Q: My target is a bacterial four-helix bundle protein: MSNENLKQRTKKFALDVIKLVETLPNDRTSHVLGGQLLRAGTSVGANYRAACRARSAADFISKIGIVEEEADESSYWIELLVDAGKLEADKSGPLLDESGELVAISVGSINTARRNNARKSAKPSANRIPHSALRTPH

My starting binder is a nanobody: EVQLQESGGGLVQAGGSLRLSCAASGSVFDIFQMGWYRQAPGKQREVVAVIYSGGGTEYVDSVKGRFTISRDNAKNTVYLQMNSLKPEDTAVYYCNVVRIINGLTEEWGKGTLVTVSS

Here is the predicted structure of the unmutated complex.
């Protein structure tokens, strides 16, 4: 599976979240926290798909910001389930690593999109026409 | 990796038209935007036009109403229709593709020269 296809990667993340939630104990805390994890974890891919259809840099940044938030929230619910004794720590590692990577990808994408957008808004400086551009260089 | 193949540059008289094409091939997944930049001698590379995957477009003010960017998503190809060309449009025009790979990654073409004579 290619890591370059983030649509497929975020869908796999959602499926892994679903699988993990289905292993949780049948008690009230696990149902409530698992429900929160399920919503957040499945929303990552849904919002990524929306970002792939962005109509502007601002729209992209907004949509990827939601992807970042949902990935980070997924990390929080997984950690809380472990700390509450509802999920074994060694079962959570791969999903915590993946949610962390998705956060990093989202932050990096936002930063690059902002930089690219600022570069597009900059006007060429008339003072940047060097003297040599007006004469044949030797 | 992504390979960008530009075409359509050349010499044209002021008031004339050119159509630039750029085909993206290779690992062309998750394209966020495609666009055209230009660099005149002694100047910094500047954006000309950008088209987003959702269809939105942006243009530098100096080309609005004269240039039109479009894309064929099935072919991963971006076009720049340049009408009413002026000598100040003379530059090397570069195709640009931005993909989402562990963050945003830019790919650049080798450029195609457009010369507009008086």
């Amino acid at each position: 599976m290619s890591n370059e296809n983030l649509k497929q990667r975020t869908k796999k993340f959602a499926l892994d979240v679903i699988k993990l939630v289905e292993t949780l104990p049948n008690d009230r805390t696990s149902h409530v926290l698992g429900g929160q994890l399920l919503r957040a974890g499945t929303s990552v891919g849904a919002n990524y798909r929306a970002a792939c259809r962005a109509r502007s840099a601002a729209d992209f940044i907004s949509k990827i910001g939601i992807v970042e938030e949902e990935a980070d929230e997924s990390s929080y619910w997984i950690e809380l389930l472990v700390d509450a004794g509802k999920l074994e720590a060694d079962k959570s590692g791969p999903l915590l690593d993946e949610s962390g990577e998705l956060v990093a990808i989202s932050v990096g994408s936002i930063n690059t999109a902002r930089r690219n957008n600022a570069r597009k808004s900059a006007k060429p400086s008339a003072n940047r026409i060097p003297h040599s551009a007006l004469r044949t260089p030797h | 990796e992504v390979q960008l193949q530009e075409s359509g540059g050349g010499l044209v008289q002021a008031g004339g038209s050119l159509r630039l094409s750029c085909a993206a091939s290779g690992s062309v997944f998750d394209i966020f935007q495609m666009g055209w930049y230009r660099q005149a001698p002694g100047k910094q590379r500047e954006v000309v036009a950008v088209i987003y995957s959702g269809g939105g477009t942006e243009y530098v003010d100096s080309v609005k109403g004269r240039f039109t960017i479009s894309r064929d998503n099935a072919k991963n190809t971006v076009y720049l229709q340049m009408n009413s060309l002026k000598p100040e449009d003379t530059a090397v025009y570069y195709c640009n593709v931005v993909r989402i790979i562990n963050g945003l990654t830019e790919e650049w073409g080798k450029g195609t020269l457009v010369t507009v004579s008086s």

How does it sit on the target?

A: All three binding loops take part, with residues numbered sequentially along each chain. In CDR1, D30 hydrogen-bonds to the backbone of target L6, and F32 rests against target F60. In CDR2, Y52 lies along target loop residues R55 to A57, and E58 forms a salt bridge with target K120. In CDR3, I100 and L104 also meet target F60, while E106 pairs with target R119. Every structure and effect here is computed, not measured, and comes from a model's assessment of the predicted interface.

Q: Is binding increased, decreased or unchanged by S53→G in the binder?

A: Predicted binding is increased, and this design becomes the baseline. Serine hydrogen-bonds to the backbone of target C52, whereas glycine only brushes target C52, R53 and A54. The pose shifts, so shedding the side chain may let CDR2 settle more comfortably.

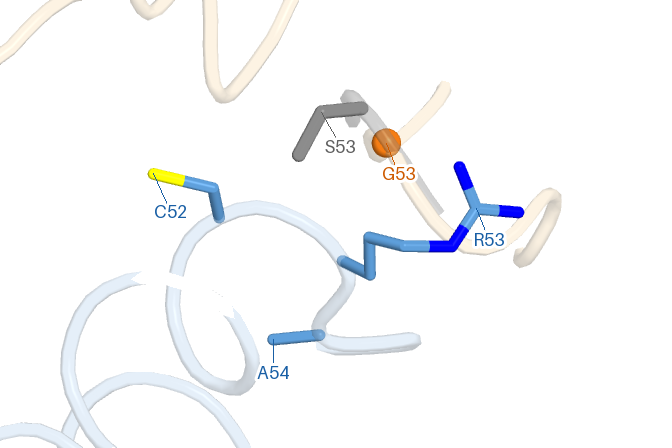
S53→G beside target C52, R53 and A54, with the old side chain gray, the new one orange and target residues blue. Dashes in these pictures mark polar contacts in a single prediction; the text goes by what most predictions agree on, which may be fewer bonds.

Q: Does the nanobody bind better with T105→R?

A: No, about the same in the prediction, so the baseline stays. The pose shifts, but neither residue at this CDR3 position keeps a consistent contact with the target.

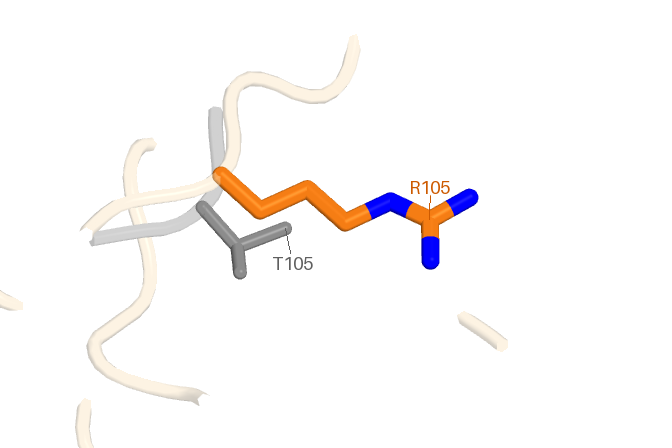
T105→R, with no target residue near enough to draw.

Q: Does I101→V strengthen or weaken the complex?

A: It is predicted to do neither, and is not kept. This CDR3 residue exchanges a glancing contact with target L6 for one with target I105, so little seems to depend on the lost methyl group.

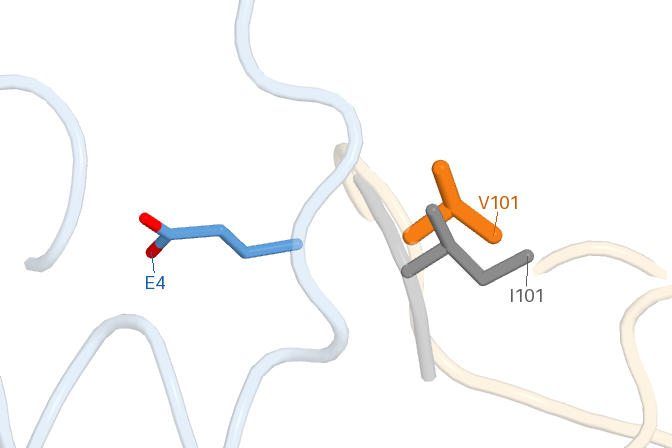
I101→V, shown with target E4.

Q: Gain, loss or no change from G53→H with I100→F?

A: A predicted loss, so both are dropped. Histidine leans on target R53. Phenylalanine keeps target Y48 and F60 but trades L6 for C52, and binder D30 loses its hold on target Y48 and the L6 backbone. Added bulk may disturb CDR1, though either substitution could be responsible.

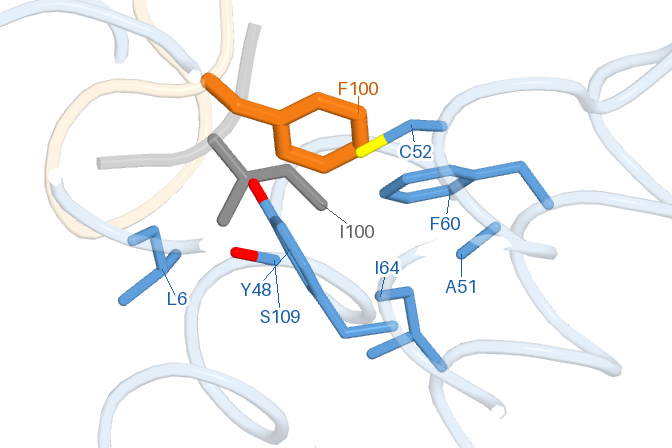
I100→F among target residues including L6, Y48, C52 and F60.

Q: Is G53→A worth synthesizing if I want tighter binding?

A: No, it is predicted to bind worse, so glycine stays. Alanine still grazes target C52 and A54, though no longer R53. Since serine also trails glycine, this position may need minimal bulk or a backbone shape that glycine adopts more easily.

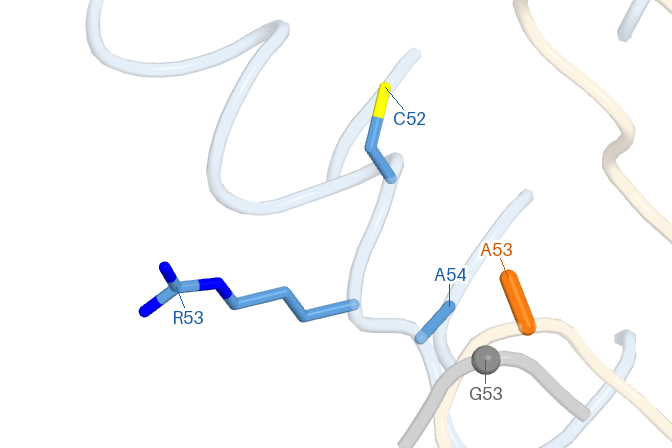
G53→A beside target C52, R53 and A54.

Q: Do E58→W and I101→D together make the binder stickier?

A: No, far less sticky by prediction, and neither is kept. The model cannot place this design reliably, so its contacts are unknown. Tryptophan cannot replace glutamate's salt bridge to target K120, and aspartate brings charge near hydrophobic target L6. Either could hurt.

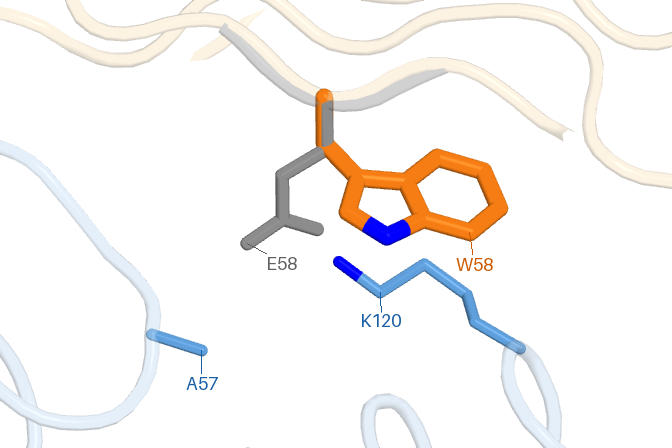
E58→W overlaid on the baseline pose, with target A57 and K120.

Q: How would you classify the effect of D30→Q with G56→E?

A: Predicted binding is greatly decreased, with no dependable pose, and the baseline stands. There, D30 rests on target Y48 and hydrogen-bonds to it and to the backbone of target L6 and K7. Longer, neutral glutamine may not fit that network. However, G56, which skims target R55, changes too, so the cause is unresolved.

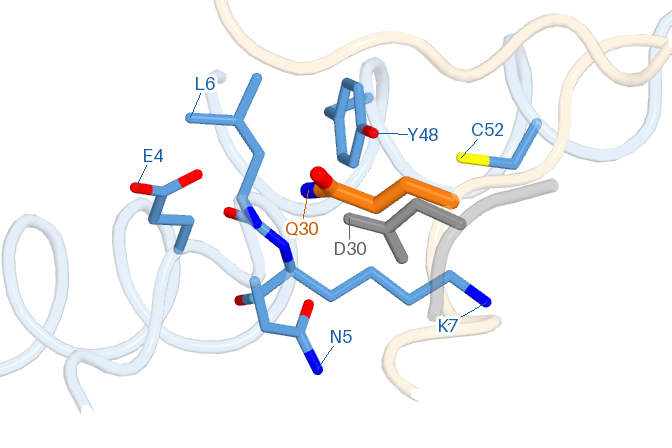
D30→Q overlaid on the baseline pose, with target residues including L6, K7 and Y48.

Q: Does it bind better with F32→Y, I101→V and T105→R combined?

A: Yes, better in the prediction, and all three enter the baseline. Tyrosine keeps the contact with target F60, valine grazes target L6 and I105, and arginine finds no lasting partner. The pose shifts, and binder Q33 gains a hydrogen bond to target N116. The two CDR3 substitutions are neutral singly, but that does not separate tyrosine's effect from the combination's.

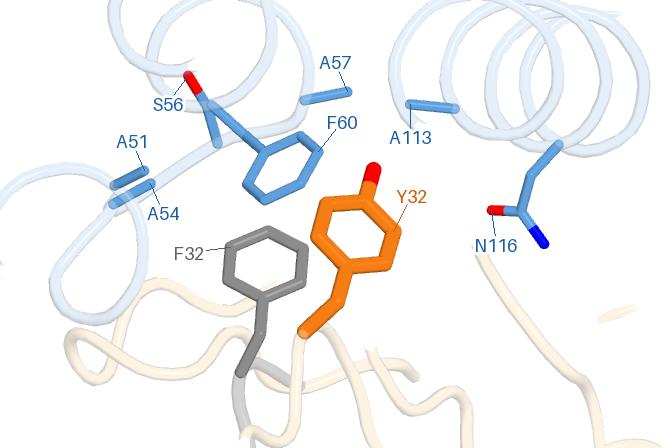
F32→Y among target residues including A57, F60, A113 and N116.

Q: Do D30→G, Y52→R and G54→M strengthen or weaken the complex?

A: They weaken the modelled complex severely and are discarded. No reliable pose emerges. Glycine removes the side chain that bonds to target Y48, arginine puts positive charge near target R55 and K120, and methionine may strain the backbone that bonds to target A54 and R55. Any of these could contribute.

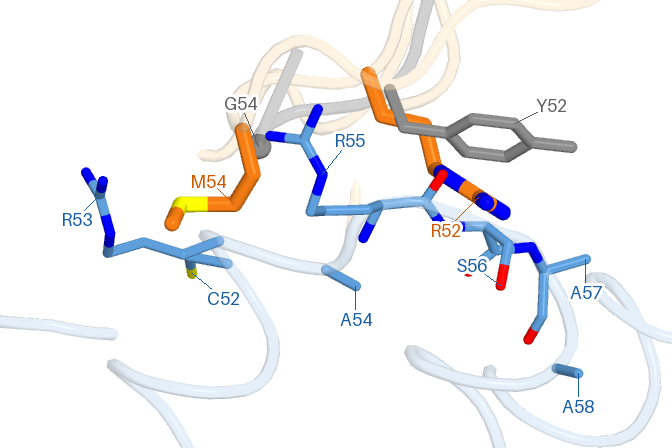
Y52→R and G54→M overlaid on the baseline pose, with target C52 through A58.

Q: Gain, loss or no change from Y52→Q, G54→Y and G55→E?

A: A large predicted loss, again without a trustworthy pose, so the baseline holds. The design gives up the tyrosine that covers target R55 to A57 and hydrogen-bonds to target K120. It also replaces two glycines facing target A54 and R55, which may spoil the fit between the loops.

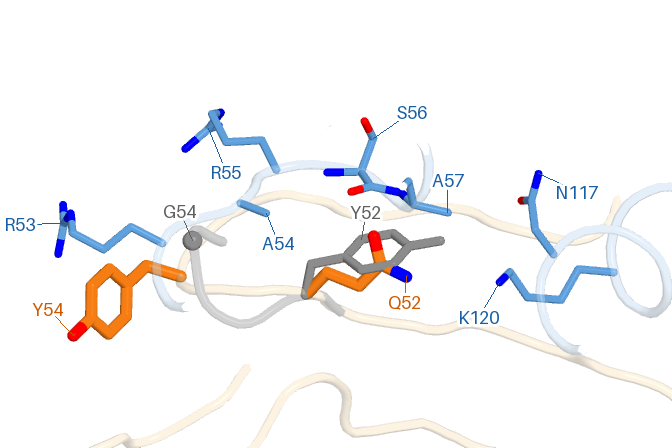
Y52→Q and G54→Y overlaid on the baseline pose, with target R53 through A57, N117 and K120.

Q: Is a design with I31→V and R99→L worth synthesizing?

A: Yes, likely worth it: predicted binding is far better, and it becomes the baseline. Position 31 only brushes target C52 before and after, and position 99 has no stable target contact either way. Elsewhere, binder V28 and D30 gain hydrogen bonds to target N5, and D30 settles against target K7. Binder F29 leaves target N5, while D30 and I100 lose contacts with target L6. The benefit may be indirect, as these contacts do not explain its size.

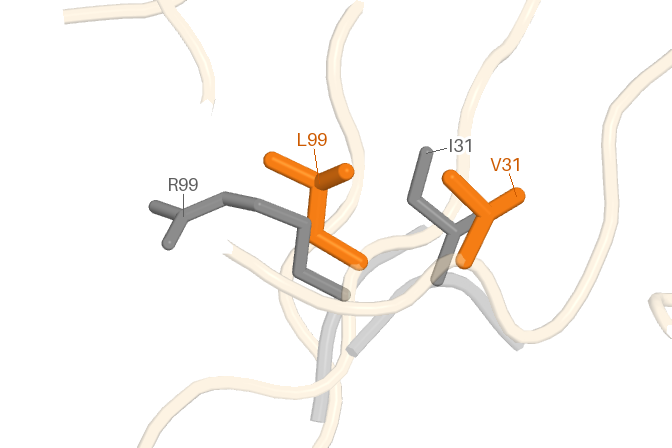
I31→V and R99→L, with no target residue near enough to draw.

Q: Do G54→E and N102→Y make it stickier?

A: No, it is expected to be far less sticky, and both are dropped. Glutamate keeps the backbone bond to target A54 and adds a salt bridge with target R53, but the bond to target R55 goes. Tyrosine still meets target I105 but loses asparagine's hydrogen bonds to target R9 and the S2 backbone. The new salt bridge apparently cannot offset the costs.

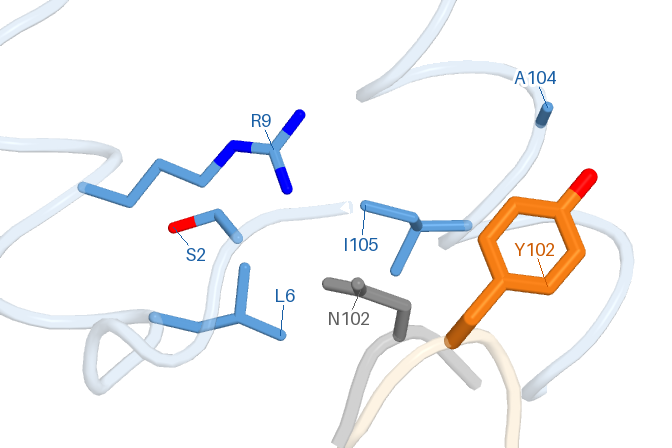
N102→Y with target S2, L6, R9, A104 and I105.

Q: Is binding increased, decreased or unchanged by F29→W?

A: Unchanged in the prediction, so F29 stays. The larger ring spreads from target N3 onto E4 and N5, while binder N102 loses its bond to target S2. Covering more of this polar loop seems to offer little.

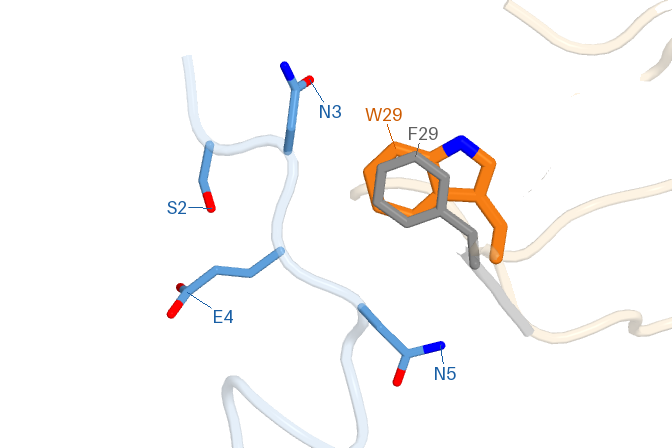
F29→W beside target S2, N3, E4 and N5.

Q: Does it bind better with the reversal Y32→F?

A: No, predicted binding is about the same, and Y32 stays. Phenylalanine keeps target F60 and adds A57 and A113. Binder Q33 gains contact with target K120, but hydrogen bonds to target N5 and S2 disappear. Tyrosine's hydroxyl looks dispensable in this baseline.

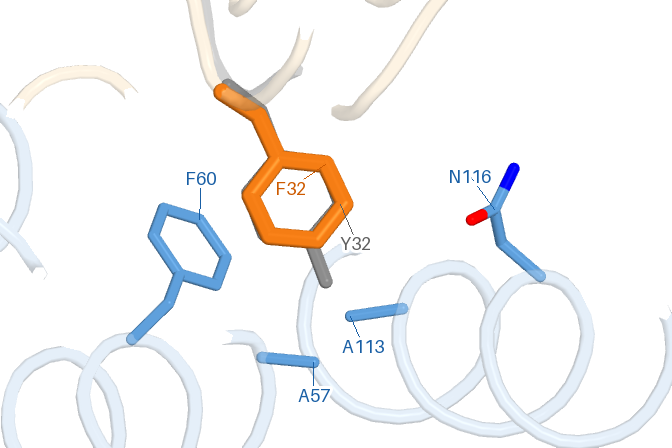
Y32→F with target A57, F60, A113 and N116.

Q: Does Y32→P strengthen or weaken the complex?

A: It weakens the predicted complex and is not kept. Proline still touches target F60, but the pose shifts. Binder V28 and D30 lose hydrogen bonds to target N5, and Q33 loses its bond to target N116, although L104 gains one to target S109. Proline lacks an aromatic ring and restricts the backbone, which may reshape CDR1.

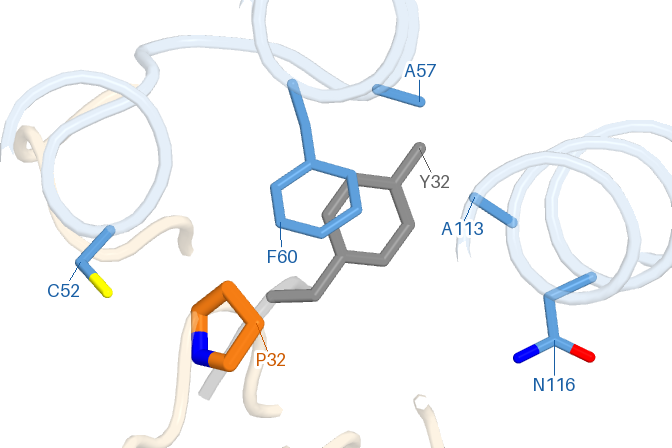
Y32→P with target C52, A57, F60, A113 and N116.

Q: Gain, loss or no change from G55→E alone?

A: No predicted change, so the baseline stays. Glycine skims target A54 and R55, glutamate only A54, and binder N102 loses its bond to target S2. This tolerance suggests that Y52→Q, G54→Y or both drive the earlier loss involving G55→E, though the baseline differs.

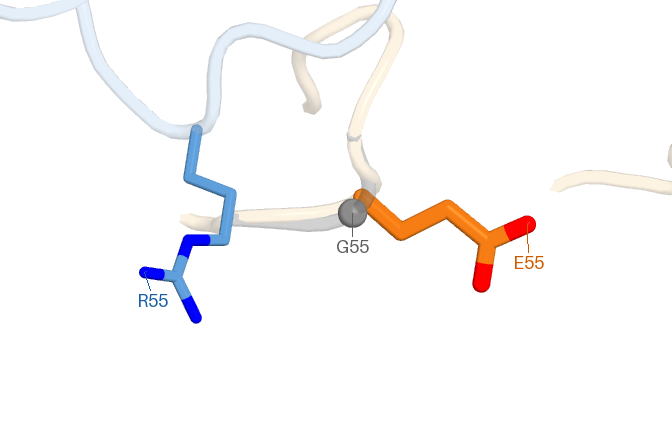
G55→E beside target R55.

Q: Which design comes out best overall?

A: The one carrying I31→V, F32→Y, S53→G, R99→L, I101→V and T105→R. It is predicted to bind far better than the start, with a confidently modelled interface.

Its sequence is: EVQLQESGGGLVQAGGSLRLSCAASGSVFDVYQMGWYRQAPGKQREVVAVIYGGGGTEYVDSVKGRFTISRDNAKNTVYLQMNSLKPEDTAVYYCNVVLIVNGLREEWGKGTLVTVSS

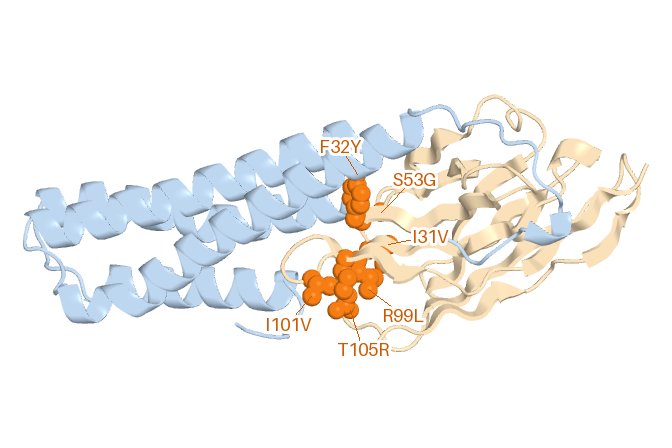
The final complex, with the target pale blue, the binder pale orange and side chains that differ from the start as orange spheres.

Q: What does this target want from a binder?

A: The predictions favor hydrophobic cover for target F60, supplied by an aromatic ring at binder position 32, either tyrosine or phenylalanine, and by aliphatic I100 and L104. Polar partners surround that patch: binder D30 for target N5, K7 and Y48, binder N102 for target R9, and binder E106 for target R119. Along target C52 to A57, they favor glycine at binder position 53, flanked by the Y52 ring and the hydrogen-bonding backbone of G54. Binder V31 and L99 are favored as a pair despite little direct contact.

The predictions argue against a side chain at binder position 53 or proline at 32. Designs replacing D30, Y52, G54, E58, I100 or N102 also fare worse, though always with several substitutions at once, so individual blame is uncertain. Binder positions 29, 55 and 105 tolerate the single substitutions tried, without a predicted gain.